# Reading a minibinder interface on a bacterial metallopeptidase

The starting design is a helical minibinder of 83 residues that rests two helices and the loop between them against its target, a bacterial protein of the metallopeptidase family. Every structure here, like every gain, loss or tie, is estimated by computation rather than measured.

Target sequence: MVPSYETMGDWLEEIAQQFPDAFFEELDGGIQLEEQALPDPEFPPGEMYIMGEYCNDMLGRYIVLYYGSFAALLADEDEETWKNEIFATVAHEFTHHMEDFAGLHALDDKDAEFLRQAREE

Starting design: MSEELREALEWLEDFLENNKGKSPRAIFAMIDAMREALELLPPETEEERKHYDKAMKMFEEAEKMYDNPDVEEILELVREAKQ

Computed backbone of the complex, before any changes:
Amino acid sequence: MVPSYETMGDWLEEIAQQFPDAFFEELDGGIQLEEQALPDPEFPPGEMYIMGEYCNDMLGRYIVLYYGSFAALLADEDEETWKNEIFATVAHEFTHHMEDFAGLHALDDKDAEFLRQAREE
Amino acid sequence: MSEELREALEWLEDFLENNKGKSPRAIFAMIDAMREALELLPPETEEERKHYDKAMKMFEEAEKMYDNPDVEEILELVREAKQ
Repeated sequence: MVPSYETMGDWLEEIAQQFPDAFFEELDGGIQLEEQALPDPEFPPGEMYIMGEYCNDMLGRYIVLYYGSFAALLADEDEETWKNEIFATVAHEFTHHMEDFAGLHALDDKDAEFLRQAREE
Repeated sequence: MSEELREALEWLEDFLENNKGKSPRAIFAMIDAMREALELLPPETEEERKHYDKAMKMFEEAEKMYDNPDVEEILELVREAKQ
């Protein structure tokens, strides 16, 4: 039985709580669940799907999971397999956030030093 | 040991104890995410450096188990890194 979008949303909320609070720093949009599938353009149609993405755009920084992609790839799998894949997808997207956050942190340190020097008149 | 490193290792230990049944893919995804998060927290003192180096060695040893994972052994590595 394929879980519903709402059921996957409940699981995602539970699973997100398993990650350290620090992982969510500067993740303005949190973790979002889209109903649509996102086919992987590097593969023939219907063969491969993008399960999640890390996004950094005008809306800020956020992680997106694609329910339709999960449903397409995991239709015959049990609840444990769904939860393991959700967890793994979220953890993977957090690595991209950490890389982006590290770059932002370096820039913030330089900006703070520049402003401190400018105040010395 | 920095407070952030201690909290991370305690969190990882608790995660592993409560999630022994997760697939290797899920477990190592979390191990990898935690290692990357800790790499953002460079040690500021020689004492912190010692503990940081122990933690990074723990991650290296755990990654060697990817093809034949043993969660109990990884737990022991985490506990040793906390000391």

Binder helix 2 supplies most of the interface. Its R25 forms a salt bridge with target E85, while its M30, A33 and A37 cover a hydrophobic surface made of target F19, F23, F87 and M98. Farther along, binder E36 meets target T95, and binder L40 meets target M98, F101 and A102. From helix 1, W11 lies against target Q18, F19 and P20, and binder F15 joins the loop residue K22 on target F87.

Each candidate makes one replacement in the binder and is compared with the parent sequence, the best design up to that point.

## A26H

A26H underperforms the parent sequence in silico. The alanine, early in helix 2, only grazes target N84, F87 and A88, and the histidine variant cannot be placed reliably on the target. An imidazole ring may need more room than this spot offers.

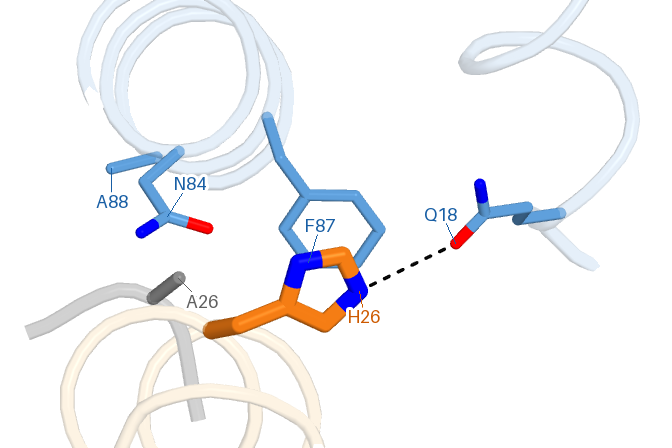
A26H is shown with the old side chain in gray, the new one in orange, and target Q18, N84, F87 and A88 in blue. Dashes in these pictures mark polar contacts in a single prediction; only those that persist from model to model count as bonds in the text.

## A37I

With A37I, the candidate underperforms in silico. This helix 2 alanine nestles against target F23 and M98, whereas isoleucine leaves the binding arrangement uncertain. Hydrophobic neighbours do not guarantee spare space, and the branched side chain may crowd them.

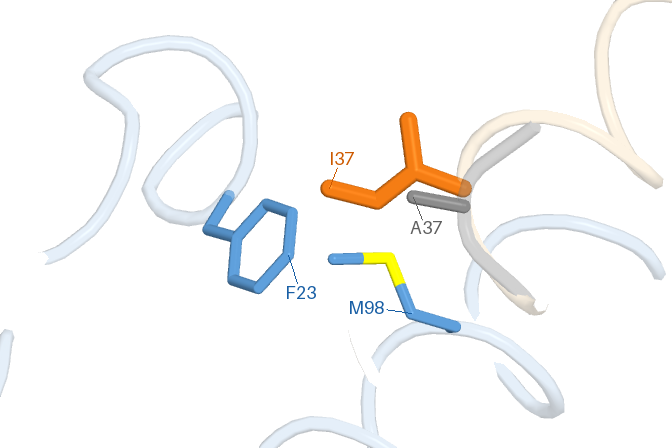
A37I is overlaid on the parent's pose beside target F23 and M98.

## A29L

A29L underperforms its parent in silico. Alanine at this helix 2 position touches target A88, but no dependable complex emerges with leucine. Its forked, wholly nonpolar side chain may be a poor match for the local surface.

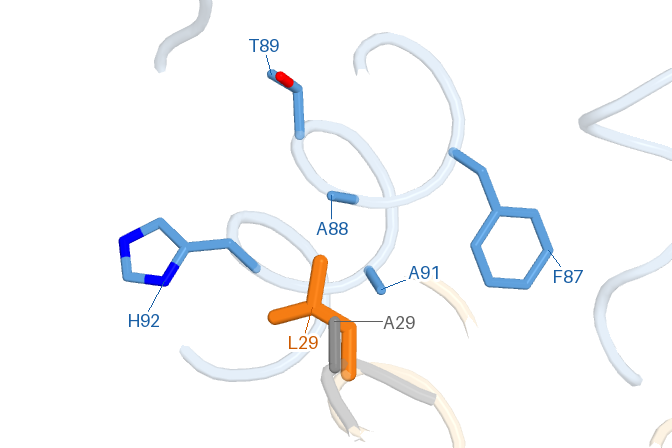
A29L is laid onto the parent's pose near target A88, A91 and H92.

## K22R

K22R ties with the parent sequence in silico. Both loop side chains lean on target F87. Arginine adds a hydrogen bond to target Q18, and binder M34 picks up target F23. These extra contacts bring no clear advantage, so lysine stays.

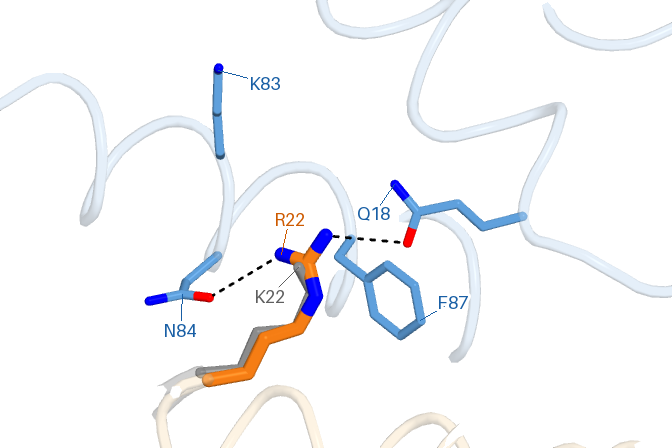
K22R appears with target Q18, K83, N84 and F87.

## F28M

F28M outperforms the parent sequence in silico and is carried forward. Neither side chain at this helix 2 position keeps a steady contact with the target. Elsewhere, binder K22 gains a hydrogen bond to target Q18, binder S23 gains a backbone hydrogen bond with target N84, and binder M34 meets target F23. Exchanging a rigid ring for flexible methionine may act indirectly, letting the helix and its preceding loop settle.

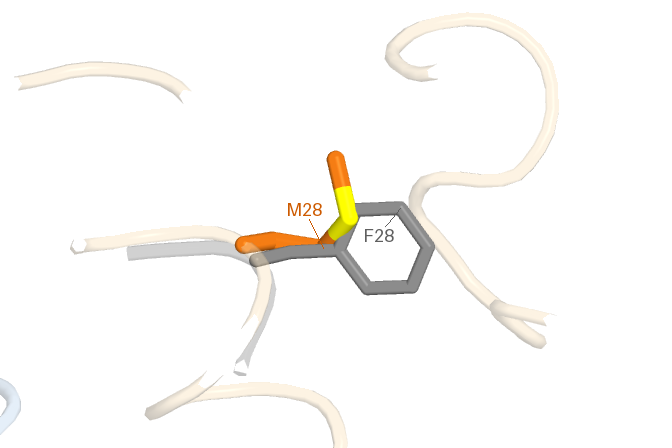
F28M is shown with no target residue near enough to draw.

## E4I

E4I underperforms by a wide margin in silico. The glutamate, near the start of helix 1, rests against target F114, and with isoleucine the complex cannot be modelled with confidence. That contact alone does not explain so large a loss, though removing a negative charge near a helix's amino end can destabilize it.

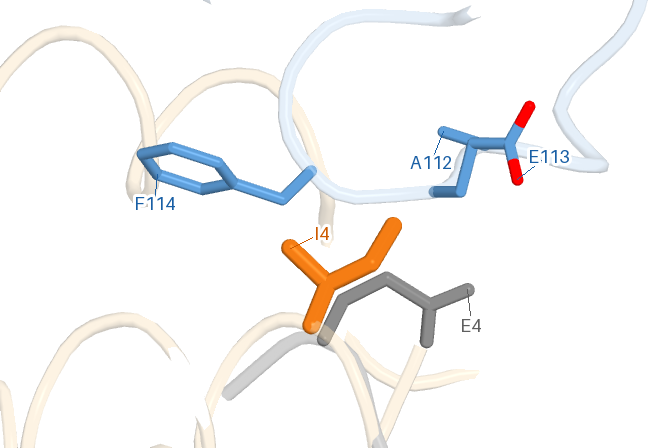
E4I is superimposed on the parent's pose by target A112, E113 and F114.

## E36F

In silico, E36F underperforms the parent sequence. The helix 2 glutamate lies against target T95 and M98, close to the like charge of target E99. Phenylalanine removes that repulsion and touches all three residues, so the cost of fitting a bulky ring presumably outweighs the relief.

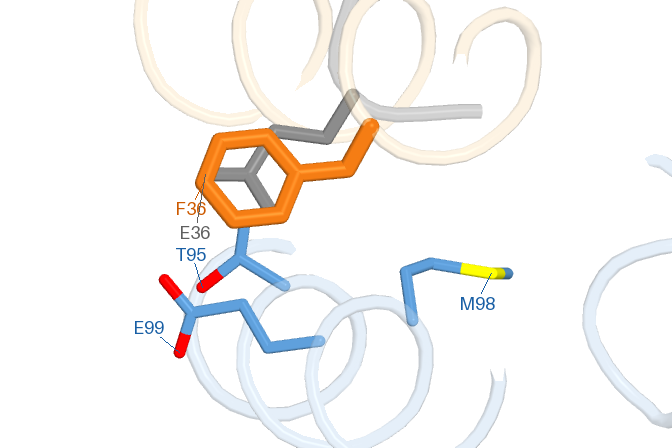
E36F is drawn with target T95, M98 and E99.

## E36A

E36A greatly outperforms its parent in silico and joins F28M in the parent sequence. Alanine keeps the contacts with target T95 and M98 without putting a negative charge beside target E99, and binder L40 gains contact with target M98. Read alongside phenylalanine, this suggests that removing the charge pays when the replacement is also small.

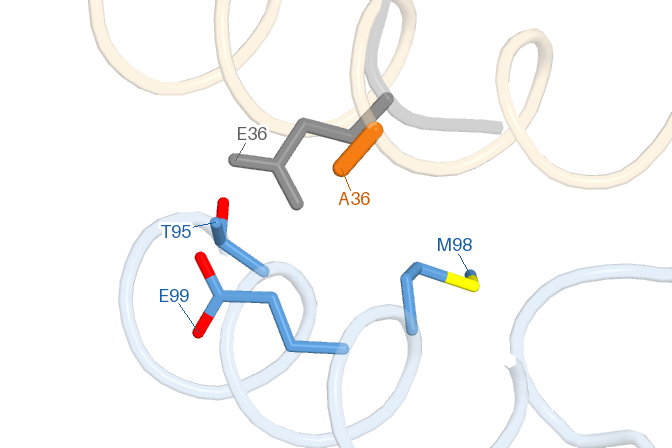
E36A faces target T95, M98 and E99.

## A26V

The A26V candidate underperforms heavily in silico. Valine presses on target N84 and F87, which alanine only brushed. Meanwhile binder K22 loses target F87, and binder S23 loses both its packing and its backbone hydrogen bond with target N84. As with histidine, extra bulk seems the likely problem, here perhaps propping the loop away from the target.

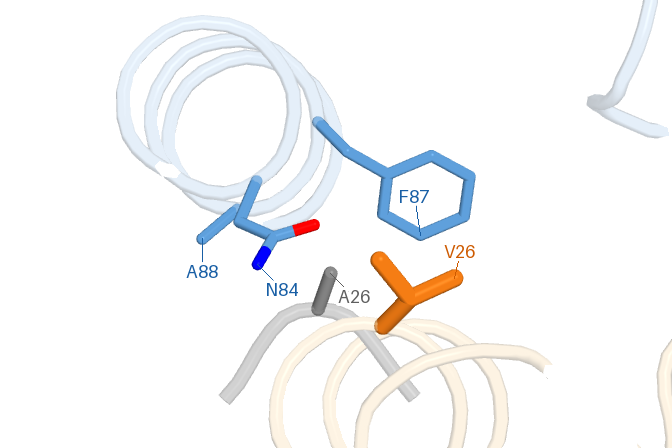
A26V sits beside target N84, F87 and A88.

## P43V

P43V outperforms in silico, giving the parent sequence F28M+E36A+P43V. This position, in the loop after helix 2, makes no lasting target contact as either proline or valine. Binder A33 gains a backbone hydrogen bond with target T95, while binder L40 lets go of target M98. Releasing proline's backbone constraint may allow helix 2 to shift, although the contacts do not establish the cause.

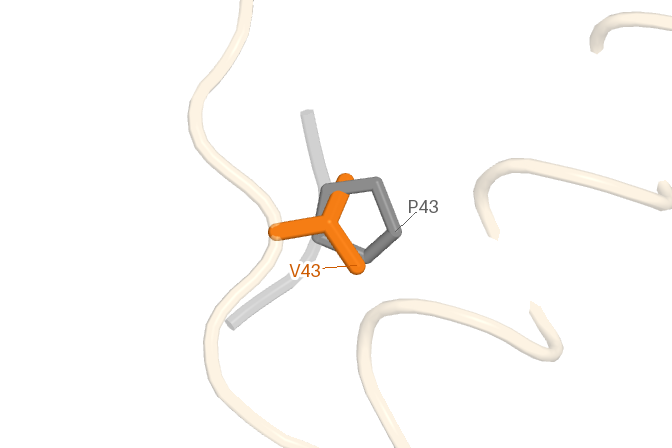
P43V is shown with the old binder laid onto the new pose and no target residue within drawing range.

## R25P

R25P severely underperforms in silico. Arginine, near the start of helix 2, pairs with target E85 and lies across target A88, while the proline variant finds no convincing placement. Proline cannot form the salt bridge and may also disturb the local backbone.

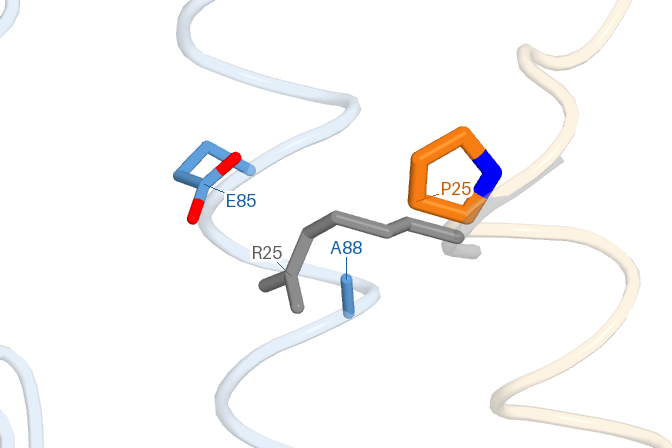
R25P is seen with target E85 and A88.

## R25M

R25M also underperforms by a large margin in silico. Methionine touches target E85 and A88 but offers no positive charge. Binder A26 gains packing on target F87, and binder A33 loses its hydrogen bond with target T95. Since methionine suits helices well, the missing salt bridge is the simplest explanation for both replacements here.

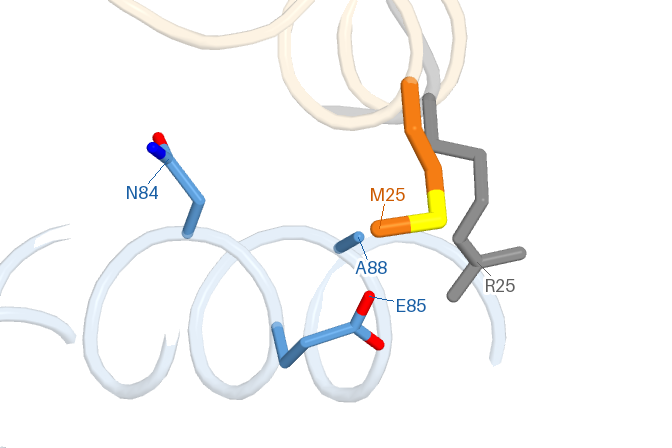
R25M appears next to target N84, E85 and A88.

## W11F

With W11F, the design underperforms its parent in silico. Phenylalanine on helix 1 still reaches target F19 and P20, as tryptophan does, but the backbone hydrogen bond between binder A33 and target T95 disappears. The broader indole ring may cover this patch better and so steady the whole binder.

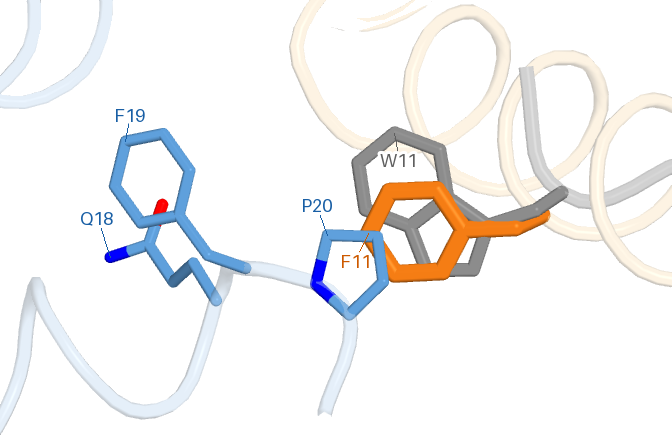
W11F is shown against target Q18, F19 and P20.

## A29N

A29N outperforms the parent sequence in silico and is kept. Where alanine simply touched target A88, asparagine hydrogen bonds to that residue's backbone and rests on target A91, although binder A37 loses target F23. Leucine is similar in size and underperformed on an earlier parent, which points to the polar amide as the useful feature.

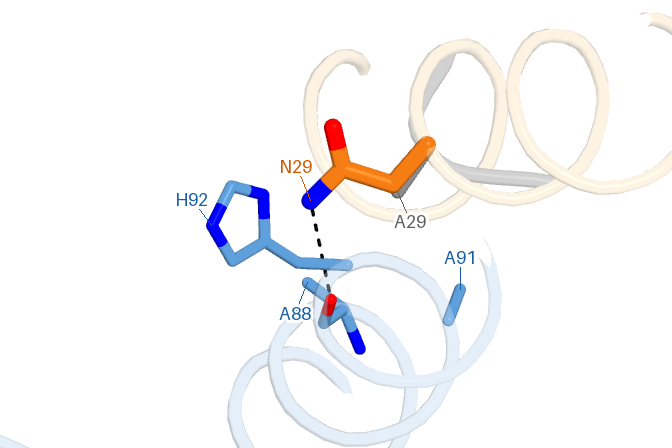
A29N is drawn beside target A88, A91 and H92.

## W11K

In silico, W11K underperforms sharply. Tryptophan covers target F19 and P20, and the lysine variant has no trustworthy modelled complex. A flexible, charged chain is probably a poor substitute for a flat aromatic face, consistent with the milder loss for phenylalanine.

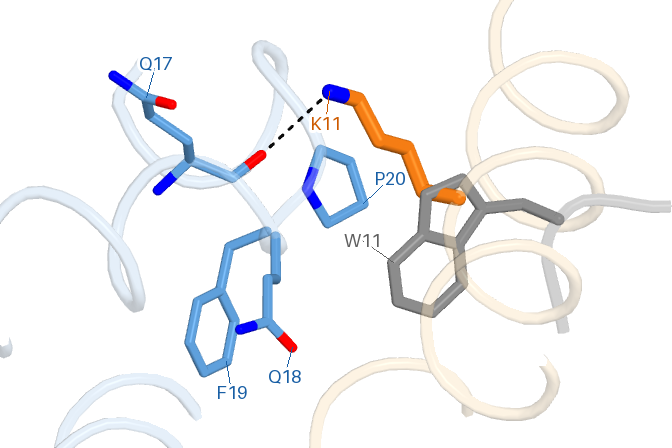
W11K appears with target Q17, Q18, F19 and P20.

## M30R

The M30R candidate greatly underperforms in silico. Methionine reaches from helix 2 into the cluster of target F19, F23 and F87, but with arginine the binder's position is unresolved. Burying a charge among these nonpolar rings would probably be costly.

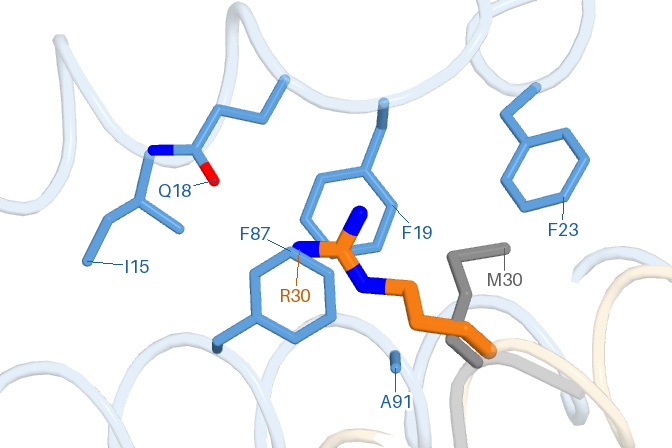
M30R is overlaid on the parent's pose among target F19, F23, F87 and A91.

## A26D

A26D underperforms the parent sequence by a wide margin in silico. In this parent the alanine fits against target F87 and A88, while aspartate yields no reliable arrangement. Histidine, valine and aspartate differ in chemistry but are all larger than alanine, suggesting a size limit. A negative charge near target E85 may add to the penalty.

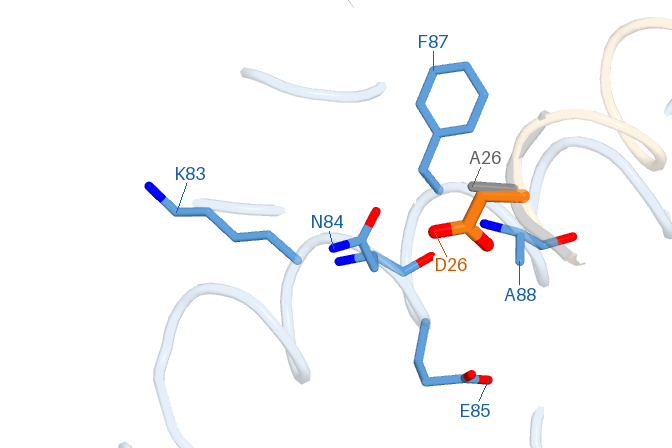
A26D is laid onto the parent's pose near target N84, E85, F87 and A88.

## F28M+A29N+E36A+P43V

The best design overall carries F28M+A29N+E36A+P43V. It far outperforms the starting design in silico, and its interface is predicted with confidence.

Final sequence: MSEELREALEWLEDFLENNKGKSPRAIMNMIDAMRAALELLPVETEEERKHYDKAMKMFEEAEKMYDNPDVEEILELVREAKQ

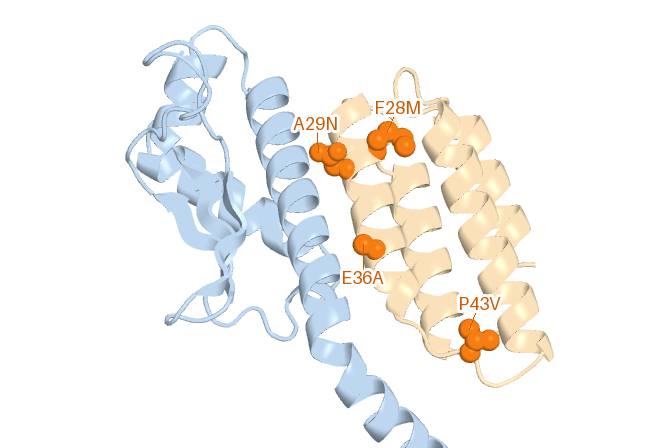
The whole final complex is shown with the target in pale blue, the binder in pale orange, and the side chains of F28M+A29N+E36A+P43V as orange spheres.

## What this target wants from a binder

The predictions favor hydrophobic cover for target F19, F23 and F87, with binder M30 in the middle and binder F15, A33 and M34 around it. Binder position 11 does best with a broad aromatic ring over target F19 and P20. At the far end of helix 2, binder L40 extends the nonpolar contact to target F101 and A102.

They also favor well-placed polar groups: a positive R25 on the binder opposite target E85, and an amide at binder position 29 that reaches the backbone of target A88. Backbone hydrogen bonds link binder S23 and A33 to target N84 and T95, respectively. Where helix 2 runs close to the target, at binder positions 26, 36 and 37, alanine is preferred among the residues tried. Binder M28 and V43 appear to help indirectly.

The computed results argue against bulk at those alanine positions, an acidic side chain beside target E99, and positive charge at binder positions 11 and 30. They likewise disfavor giving up the salt bridge, placing leucine at binder position 29, or trading binder E4 for isoleucine.